# A helical minibinder against a cold shock domain

The target is a cold shock domain-containing protein from an unclassified Oceanobacter, and the sequence used may be one domain of it.

Target sequence: MKTGTVKWFNNAKGYGFILTDEDNEELFAHYSTIVMDGYRTLKAGQAVQFDTKPSDKGTHAINIRTLDATASQAATTTPDTTPGTISESVTTAVCSNEMPVSA

The site lies mainly on β-strands, where the target's aromatic W8, Y15, F17, F28 and H30 sit alongside polar N10, N24 and E26. Its loops add K13, D23 and K57.

The binder has 74 residues and meets this surface with three helices.

Starting design: SDEMIYERFMRDLGRAINRADEEASSDKELTRLQKRIVRRFMKRRDRLRSRMSKKNIRRADNILSMILDFLESN

Predicted complex (target, then binder):
């Protein structure tokens, strides 16, 4: 397990680079390897911990976790915590929240 | 200094890639724009070969290659 800082991250394509604290090496980061609830993204300057995976072109960061509380926030537009066990009266997906966001 | 040149290269690359998000109207166009940016930075890396250490040139090349491999797979 290693720690580092996010250099930059592209939200549209879900990739970016992390600089390791130990070796000053940039690691490729893909959103699918980020461990968090809600929208999986990183921000420049964000402190993270991760494992490393070697590859032909360089090293990849996997199991990426943020050490910053800001990054763990879900999207602010989550309309409400839908009752997880819905009854029949919510079968139409609550009216004011036709945009249930999961990413 | 060598590290300053590399850090500017890396910062400018990230800025350019993220700015393309504002110009693309589709995911396909975004891929094309990001590939174009990567190729432009490969040329910039070549021009910087005499001003950066072999280590930092290798770092830049690895980063550019990983981005391009990702874009071509995606």
């Amino acid at each position: 397990m290693k720690t580092g800082t996010v250099k930059w991250f592209n939200n549209a394509k879900g990739y970016g680079f992390i600089l390791t604290d130990e070796d000053n090496e940039e690691l490729f980061a893909h959103y699918s390897t980020i461990v968090m609830d809600g929208y999986r993204t990183l921000k420049a300057g964000q402190a993270v911990q991760f494992d490393t995976k070697p590859s032909d072109k360089g090293t990849h960061a996997i199991n990426i976790r943020t050490l910053d509380a800001t990054a763990s926030q879900a999207a602010t537009t989550t309309p409400d915590t839908t009752p997880g066990t819905i009854s029949e009266s919510v079968t139409t997906a609550v009216c004011s929240n036709e945009m249930p966001v999961s990413a | 200094s060598d590290e300053m040149i590399y850090e500017r290269f890396m910062r400018d690359l990230g800025r350019a890639i993220n700015r393309a998000d504002e110009e693309a109207s589709s995911d396909k166009e975004l891929t094309r724009l990001q590939k174009r940016i990567v190729r432009r930075f490969m040329k910039r890396r070549d021009r910087l070969r005499s001003r950066m250490s072999k280590k930092n040139i290798r770092r830049a090349d690895n980063i550019l290659s990983m981005i391009l491999d990702f874009l071509e797979s995606n």

All structures and outcomes here are computed, and no verdict on binding has been tested by experiment. Each round mutates the template, meaning the best binder so far, and is judged against it.

## Round 1: M10Y, D27E, M66Y

With M10Y, D27E and M66Y, predicted binding is weaker. On helix 3, Y66 keeps methionine's packing against the target's F17, F28, K57 and G58, reaches H60 and hydrogen-bonds to nearby backbone. Binder Y10 adds contact with target E26, and binder E27 retains the salt bridge to target K13. The contacts do not explain the decline, and the starting design remains the template.

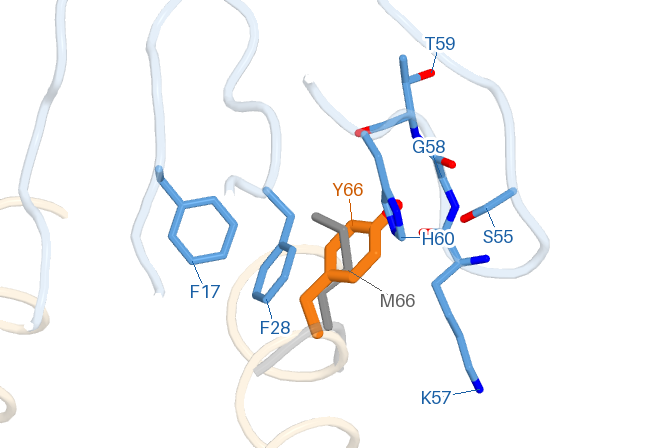
M66Y near target F17, F28, K57 and H60, with the old side chain gray, the new one orange and target residues blue. Only one of the repeated predictions is pictured each time, with dashes for its possible hydrogen bonds; a bond that most other predictions lack is treated as absent in the text.

## Round 2: G14L, T31W, I67F

The combination of G14L, T31W and I67F ranks far worse. The binder's pose shifts, and its M10, L13 and residue 67 all lose contact with target W8. Tryptophan at 31 replaces a hydrogen bond to target K13 with packing. Each new side chain is larger, so crowding may push the binder off the indole ring.

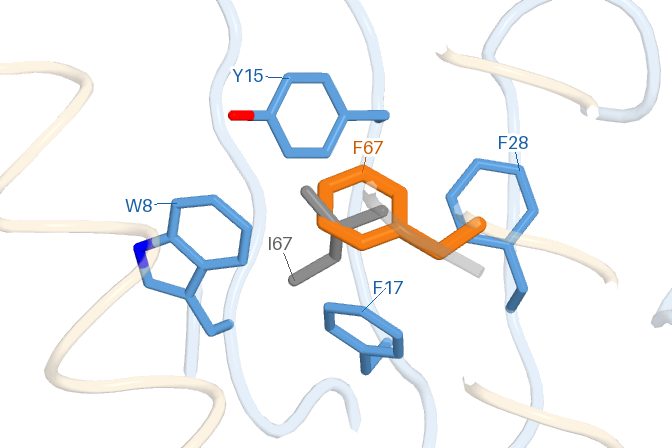
I67F with target W8, Y15, F17 and F28.

## Round 3: D27S, R59H, L71D

D27S, R59H and L71D underperform badly in silico, and no reliable pose emerges. In the template, binder D27 and R59 form salt bridges with target K13 and E26, respectively. Serine and a mostly neutral histidine are unlikely to replace that charge pairing.

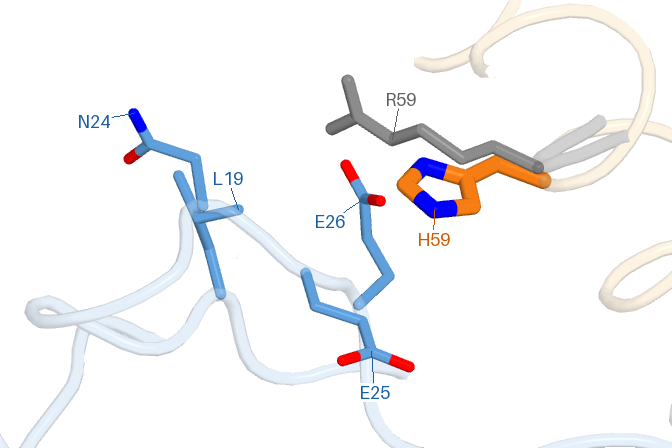
R59H overlaid on the template's pose, near target N24 and E26.

## Round 4: D21A, T31H, F70R

Predicted binding is much weaker with D21A, T31H and F70R. The complex cannot be modelled confidently, so only the old contacts offer clues. Binder D21 and T31 hydrogen-bond to target N10 and K13, respectively, while F70 rests on target Y15, F28 and H30. Arginine brings a charge to that aromatic patch, plausibly a poor exchange.

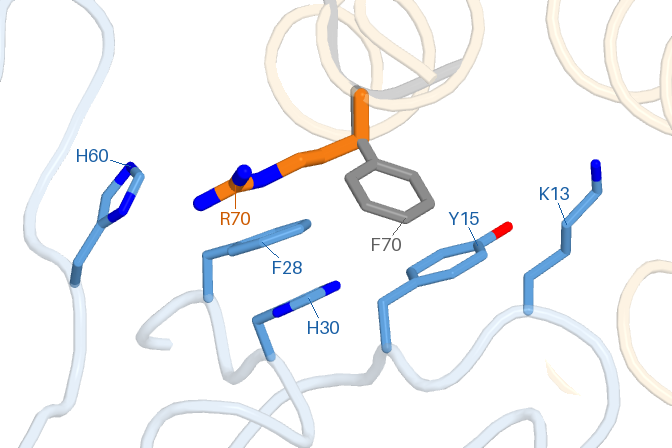
F70R overlaid on the template's pose, near target Y15, F28 and H30.

## Round 5: I17V, Q34N, N62R

I17V, Q34N and N62R leave the ranking about level. Valine on helix 1 gives up target W8 but touches Y15 and gains a backbone hydrogen bond to N10. The shorter asparagine on helix 2 still bonds to target Y15, though no longer to N10, and R62 only grazes the target. Gains and losses may cancel, and the template is unchanged.

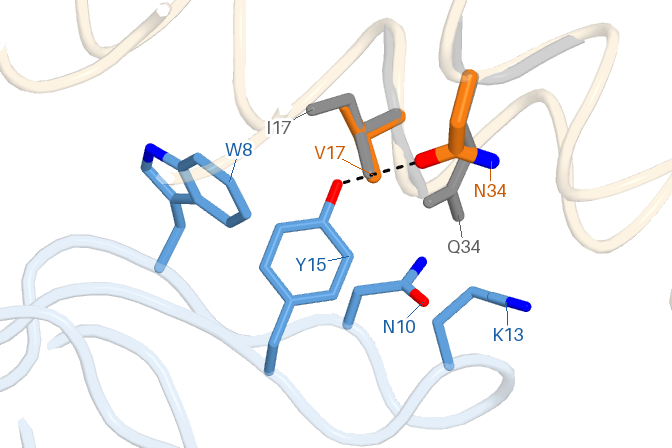
I17V and Q34N near target W8, N10 and Y15, with the old binder overlaid on the new pose.

## Round 6: I17A, R59F, D69P

The design carrying I17A, R59F and D69P ranks worse. Alanine loses isoleucine's packing on target W8 and N10, though its backbone bonds to N10. F59 and P69 make no lasting contact, forfeiting salt bridges to target E26 and K57. Proline may also distort helix 3.

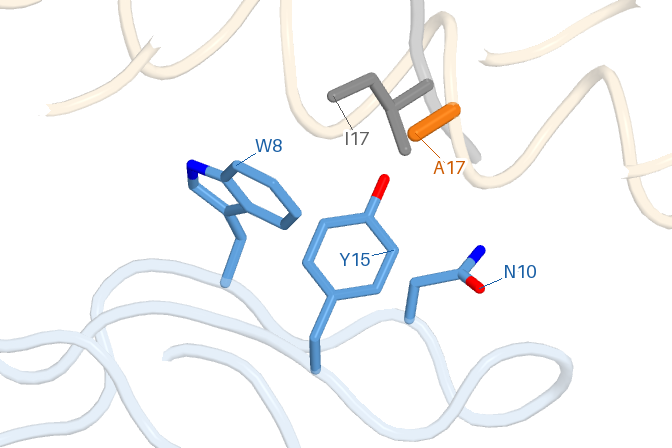
I17A with target W8, N10 and Y15.

## Round 7: L30I, R59S, F70L

Together, L30I, R59S and F70L underperform in silico. Isoleucine keeps contact with target K13 and adds A12, but serine loses arginine's bonds to target N24 and E26. Leucine covers target Y15 and F28 without reaching H30. Either loss could account for the decline.

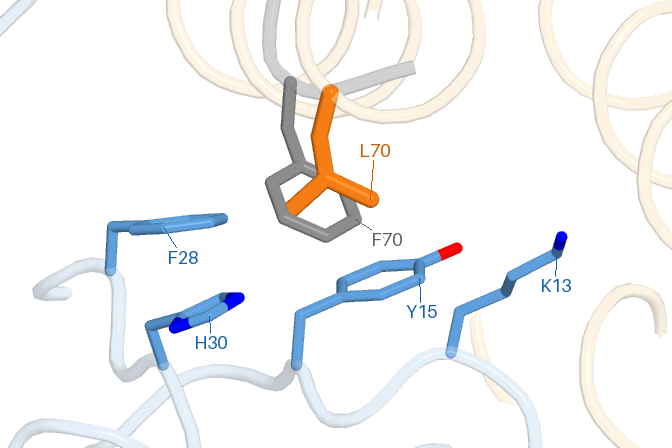
F70L with target Y15, F28 and H30.

## Round 8: Y6M, I63V, S65A

Predicted binding is stronger with Y6M, I63V and S65A, and this design becomes the template. V63 still packs against target F17 and E26, and A65, a good helix former, against K57. M6 surrenders tyrosine's hydrogen bond to target E26. Meanwhile binder M10 trades contact with target K7 for E26 and gains a backbone hydrogen bond to W8. Helix 1 may be seated better, though no single mutation can be credited.

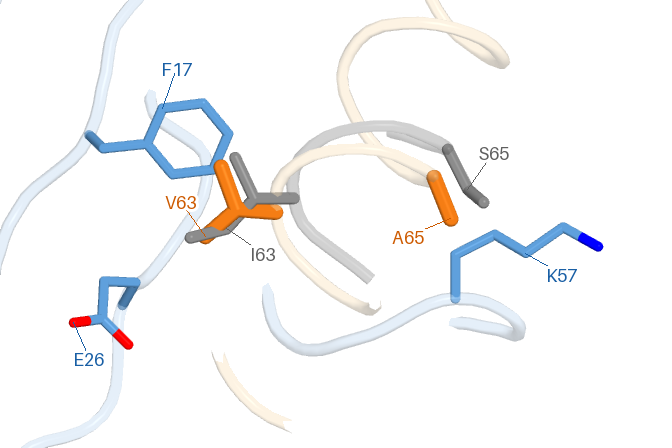
I63V and S65A with target F17, E26 and K57.

## Round 9: D21A, R59N, L71D

D21A, R59N and L71D lower the design's rank. Alanine cannot keep aspartate's hydrogen bond to target N10. Asparagine at 59 still hydrogen-bonds near target N24 and E26 but forms no salt bridge, suggesting that polarity alone is insufficient. Binder position 71 remains peripheral.

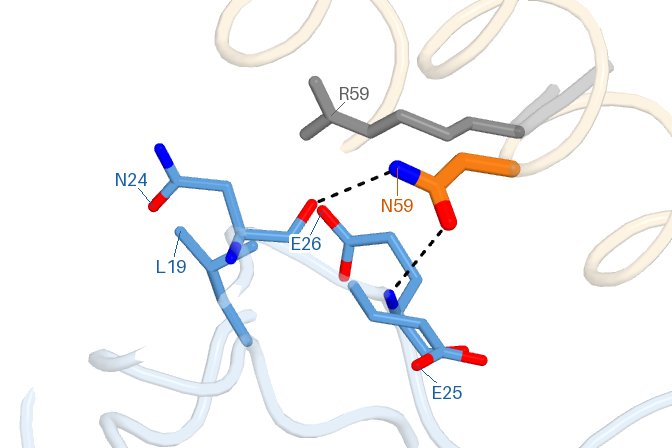
R59N with target L19, N24 and E26.

## Round 10: N18Y, D21L, F70L

With N18Y, D21L and F70L, predicted binding is far weaker, and the binder's placement is uncertain. In the template, its N18 and D21 both hydrogen-bond to target N10, and N18 also engages the target's F9 backbone. Bulkier, less polar replacements probably disrupt this network, while leucine again removes the ring at 70.

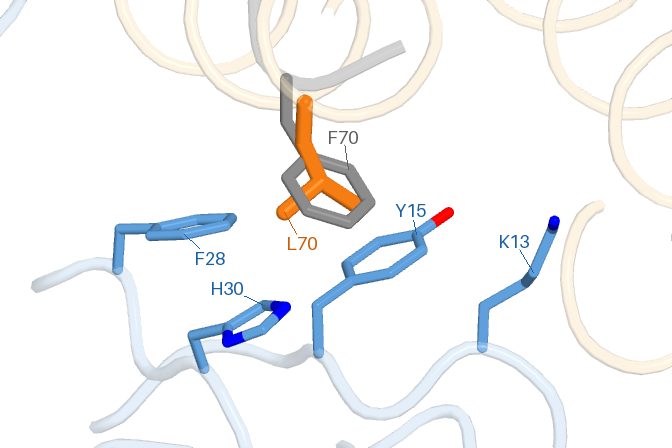
F70L with target Y15, F28 and H30.

## Round 11: S25R, K55R, N62R

The variant with S25R, K55R and N62R outperforms the template in silico and replaces it. Where K55 had no consistent contact, R55 on helix 3 hydrogen-bonds to the backbone of target D23. R25, in a loop, stays clear of the target, and R62 merely brushes its K57 and G58. The new bond is a plausible contributor, although K55R is never tested alone.

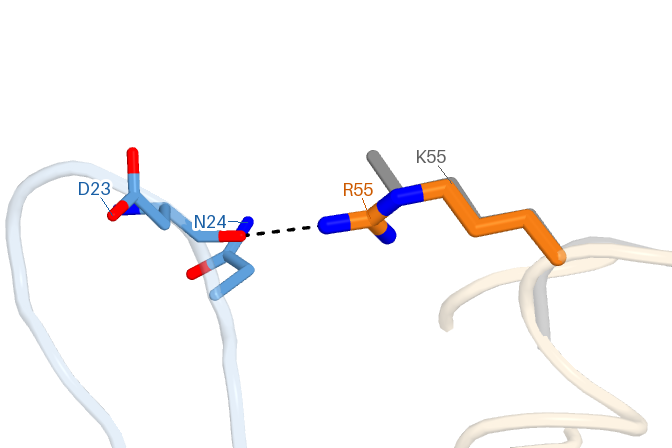
K55R with target D23 and N24.

## Round 12: E7S, I67T, L68K

Predicted binding is essentially unchanged by E7S, I67T and L68K, so none is kept. Threonine retains contact with target Y15 but lets go of W8 and F17. Serine adds a hydrogen bond to target K7, perhaps compensating. Binder position 68 stays outside the interface.

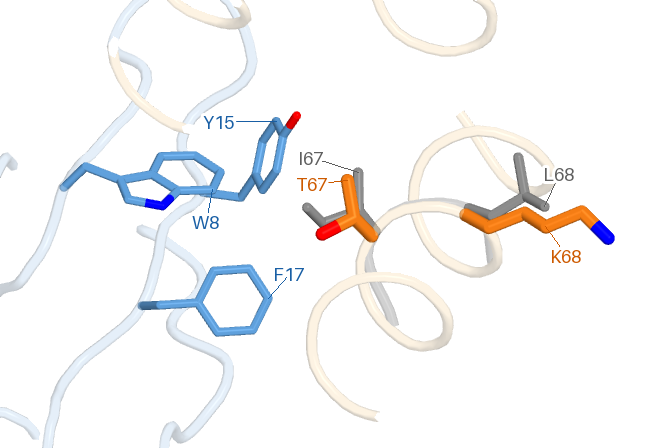
I67T and L68K with target W8, Y15 and F17.

## Round 13: I17V, D27E, R59K

I17V, D27E and R59K rank worse, conservative as they look. V17 and E27 keep their target partners. Lysine still bonds to the target's N24 backbone but loses the salt bridge to E26, and binder M10 slips off target W8. Arginine's broad guanidinium group may bridge N24 and E26 in a way that lysine's amine cannot.

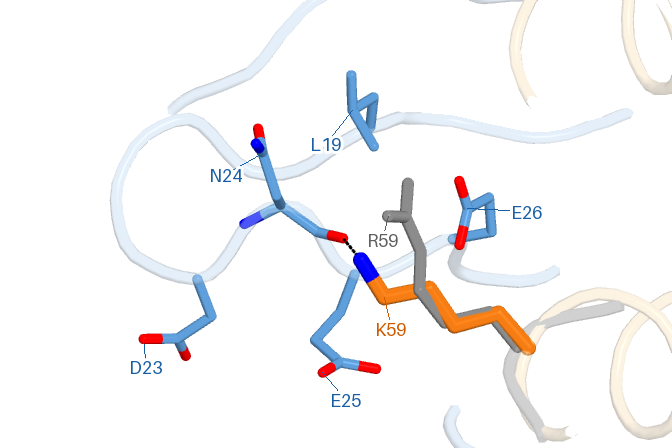
R59K with target N24, E25 and E26.

## Round 14: E7S, E23L, I67T

In silico, E7S, E23L and I67T perform much like the template, which stays. Again S7 bonds to target K7 and T67 packs only on target Y15, while L23 finds no partner. Position 67 apparently tolerates a smaller side chain, at least alongside E7S.

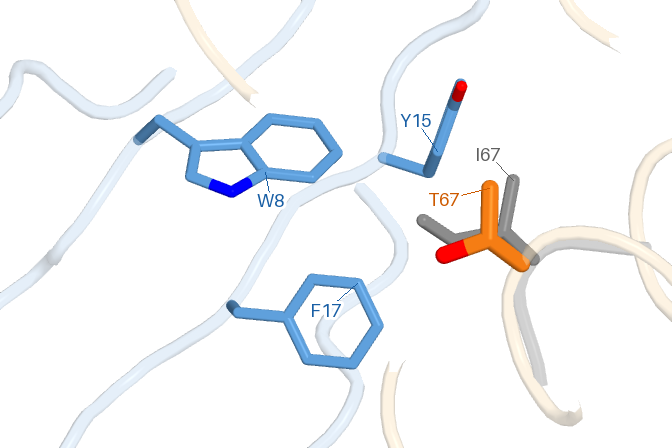
I67T with target W8, Y15 and F17.

## Round 15: E22S, K28A, R51K

The ranking barely moves with E22S, K28A and R51K, and they are not adopted. None of these binder positions holds a contact with the target before or after, which probably explains their tolerance.

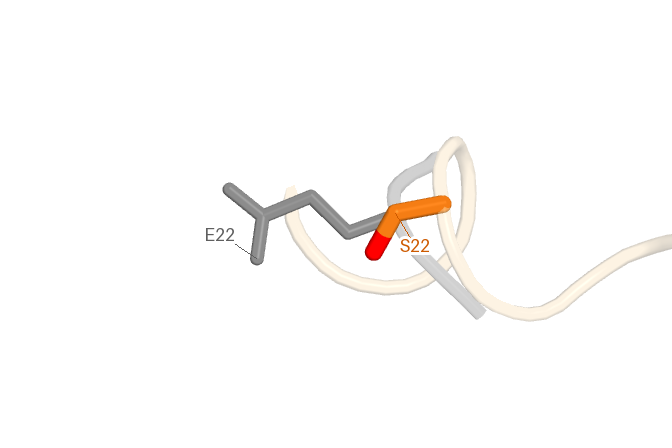
E22S, with no target residue close enough to draw.

## Round 16: M6Y, T31E, F70Y

M6Y, T31E and F70Y weaken predicted binding. Y70 keeps its aromatic packing and adds hydrogen bonds to target H30 and the K13 backbone, while Y6 regains its bond to target E26. However, E31 loses threonine's bond to target K13, and binder M10 leaves target W8 and F17. The added polar contacts seem not to repay these losses.

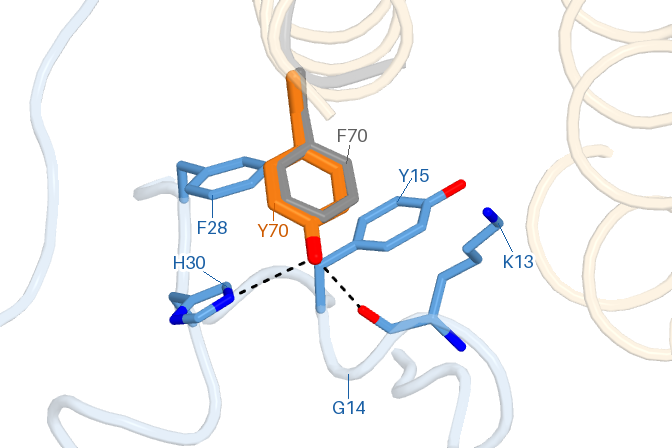
F70Y with target K13, Y15, F28 and H30.

## Round 17: M6Y, G14A, R62N

The template with M6Y, G14A and R62N underperforms in silico. Alanine now packs on target W8, and position 62 remains marginal. Once more Y6 bonds to target E26 while binder M10 loses target W8 and F17. The repetition suggests that tyrosine at 6 hinders the seating of M10, although both packed against the target in the starting design.

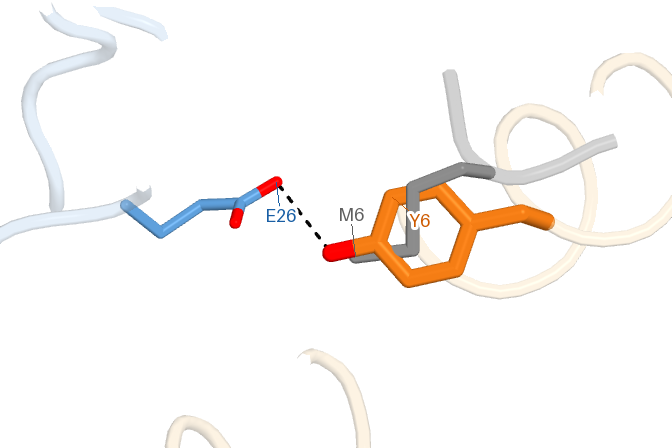
M6Y with target E26.

## The final design

The best design comes from round 11 and carries Y6M, S25R, K55R, N62R, I63V and S65A. It ranks far better than the start, and its interface is predicted with confidence.

Final sequence: SDEMIMERFMRDLGRAINRADEEARSDKELTRLQKRIVRRFMKRRDRLRSRMSKRNIRRADRVLAMILDFLESN

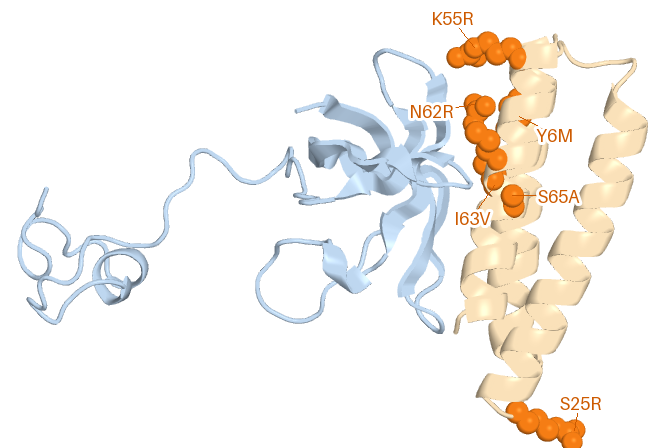
The final complex, with the target pale blue, the binder pale orange and side chains that differ from the start as orange spheres.

## What this target wants

The predictions favor moderately sized nonpolar side chains over the target's aromatic strands. Binder M10, L13, I17 and I67 cover target W8, while V63 and M66 lie on target F17. Binder F70 spans target Y15, F28 and H30. Methionine is preferred to tyrosine at binder position 6.

Around this core, they favor specific polar partners: binder N18, D21 and Q34 for target N10, binder D27 and T31 for target K13, and binder R55 for the target's D23 backbone. Arginine at 59 pairs with target N24 and E26. Every design that replaces it, or F70, ranks worse, though always with other mutations present.

The predictions argue against adding bulk at binder positions 14, 31 and 67 together, stripping polar groups from around target N10, and gaining hydrogen bonds at the expense of packing on target W8 and F17.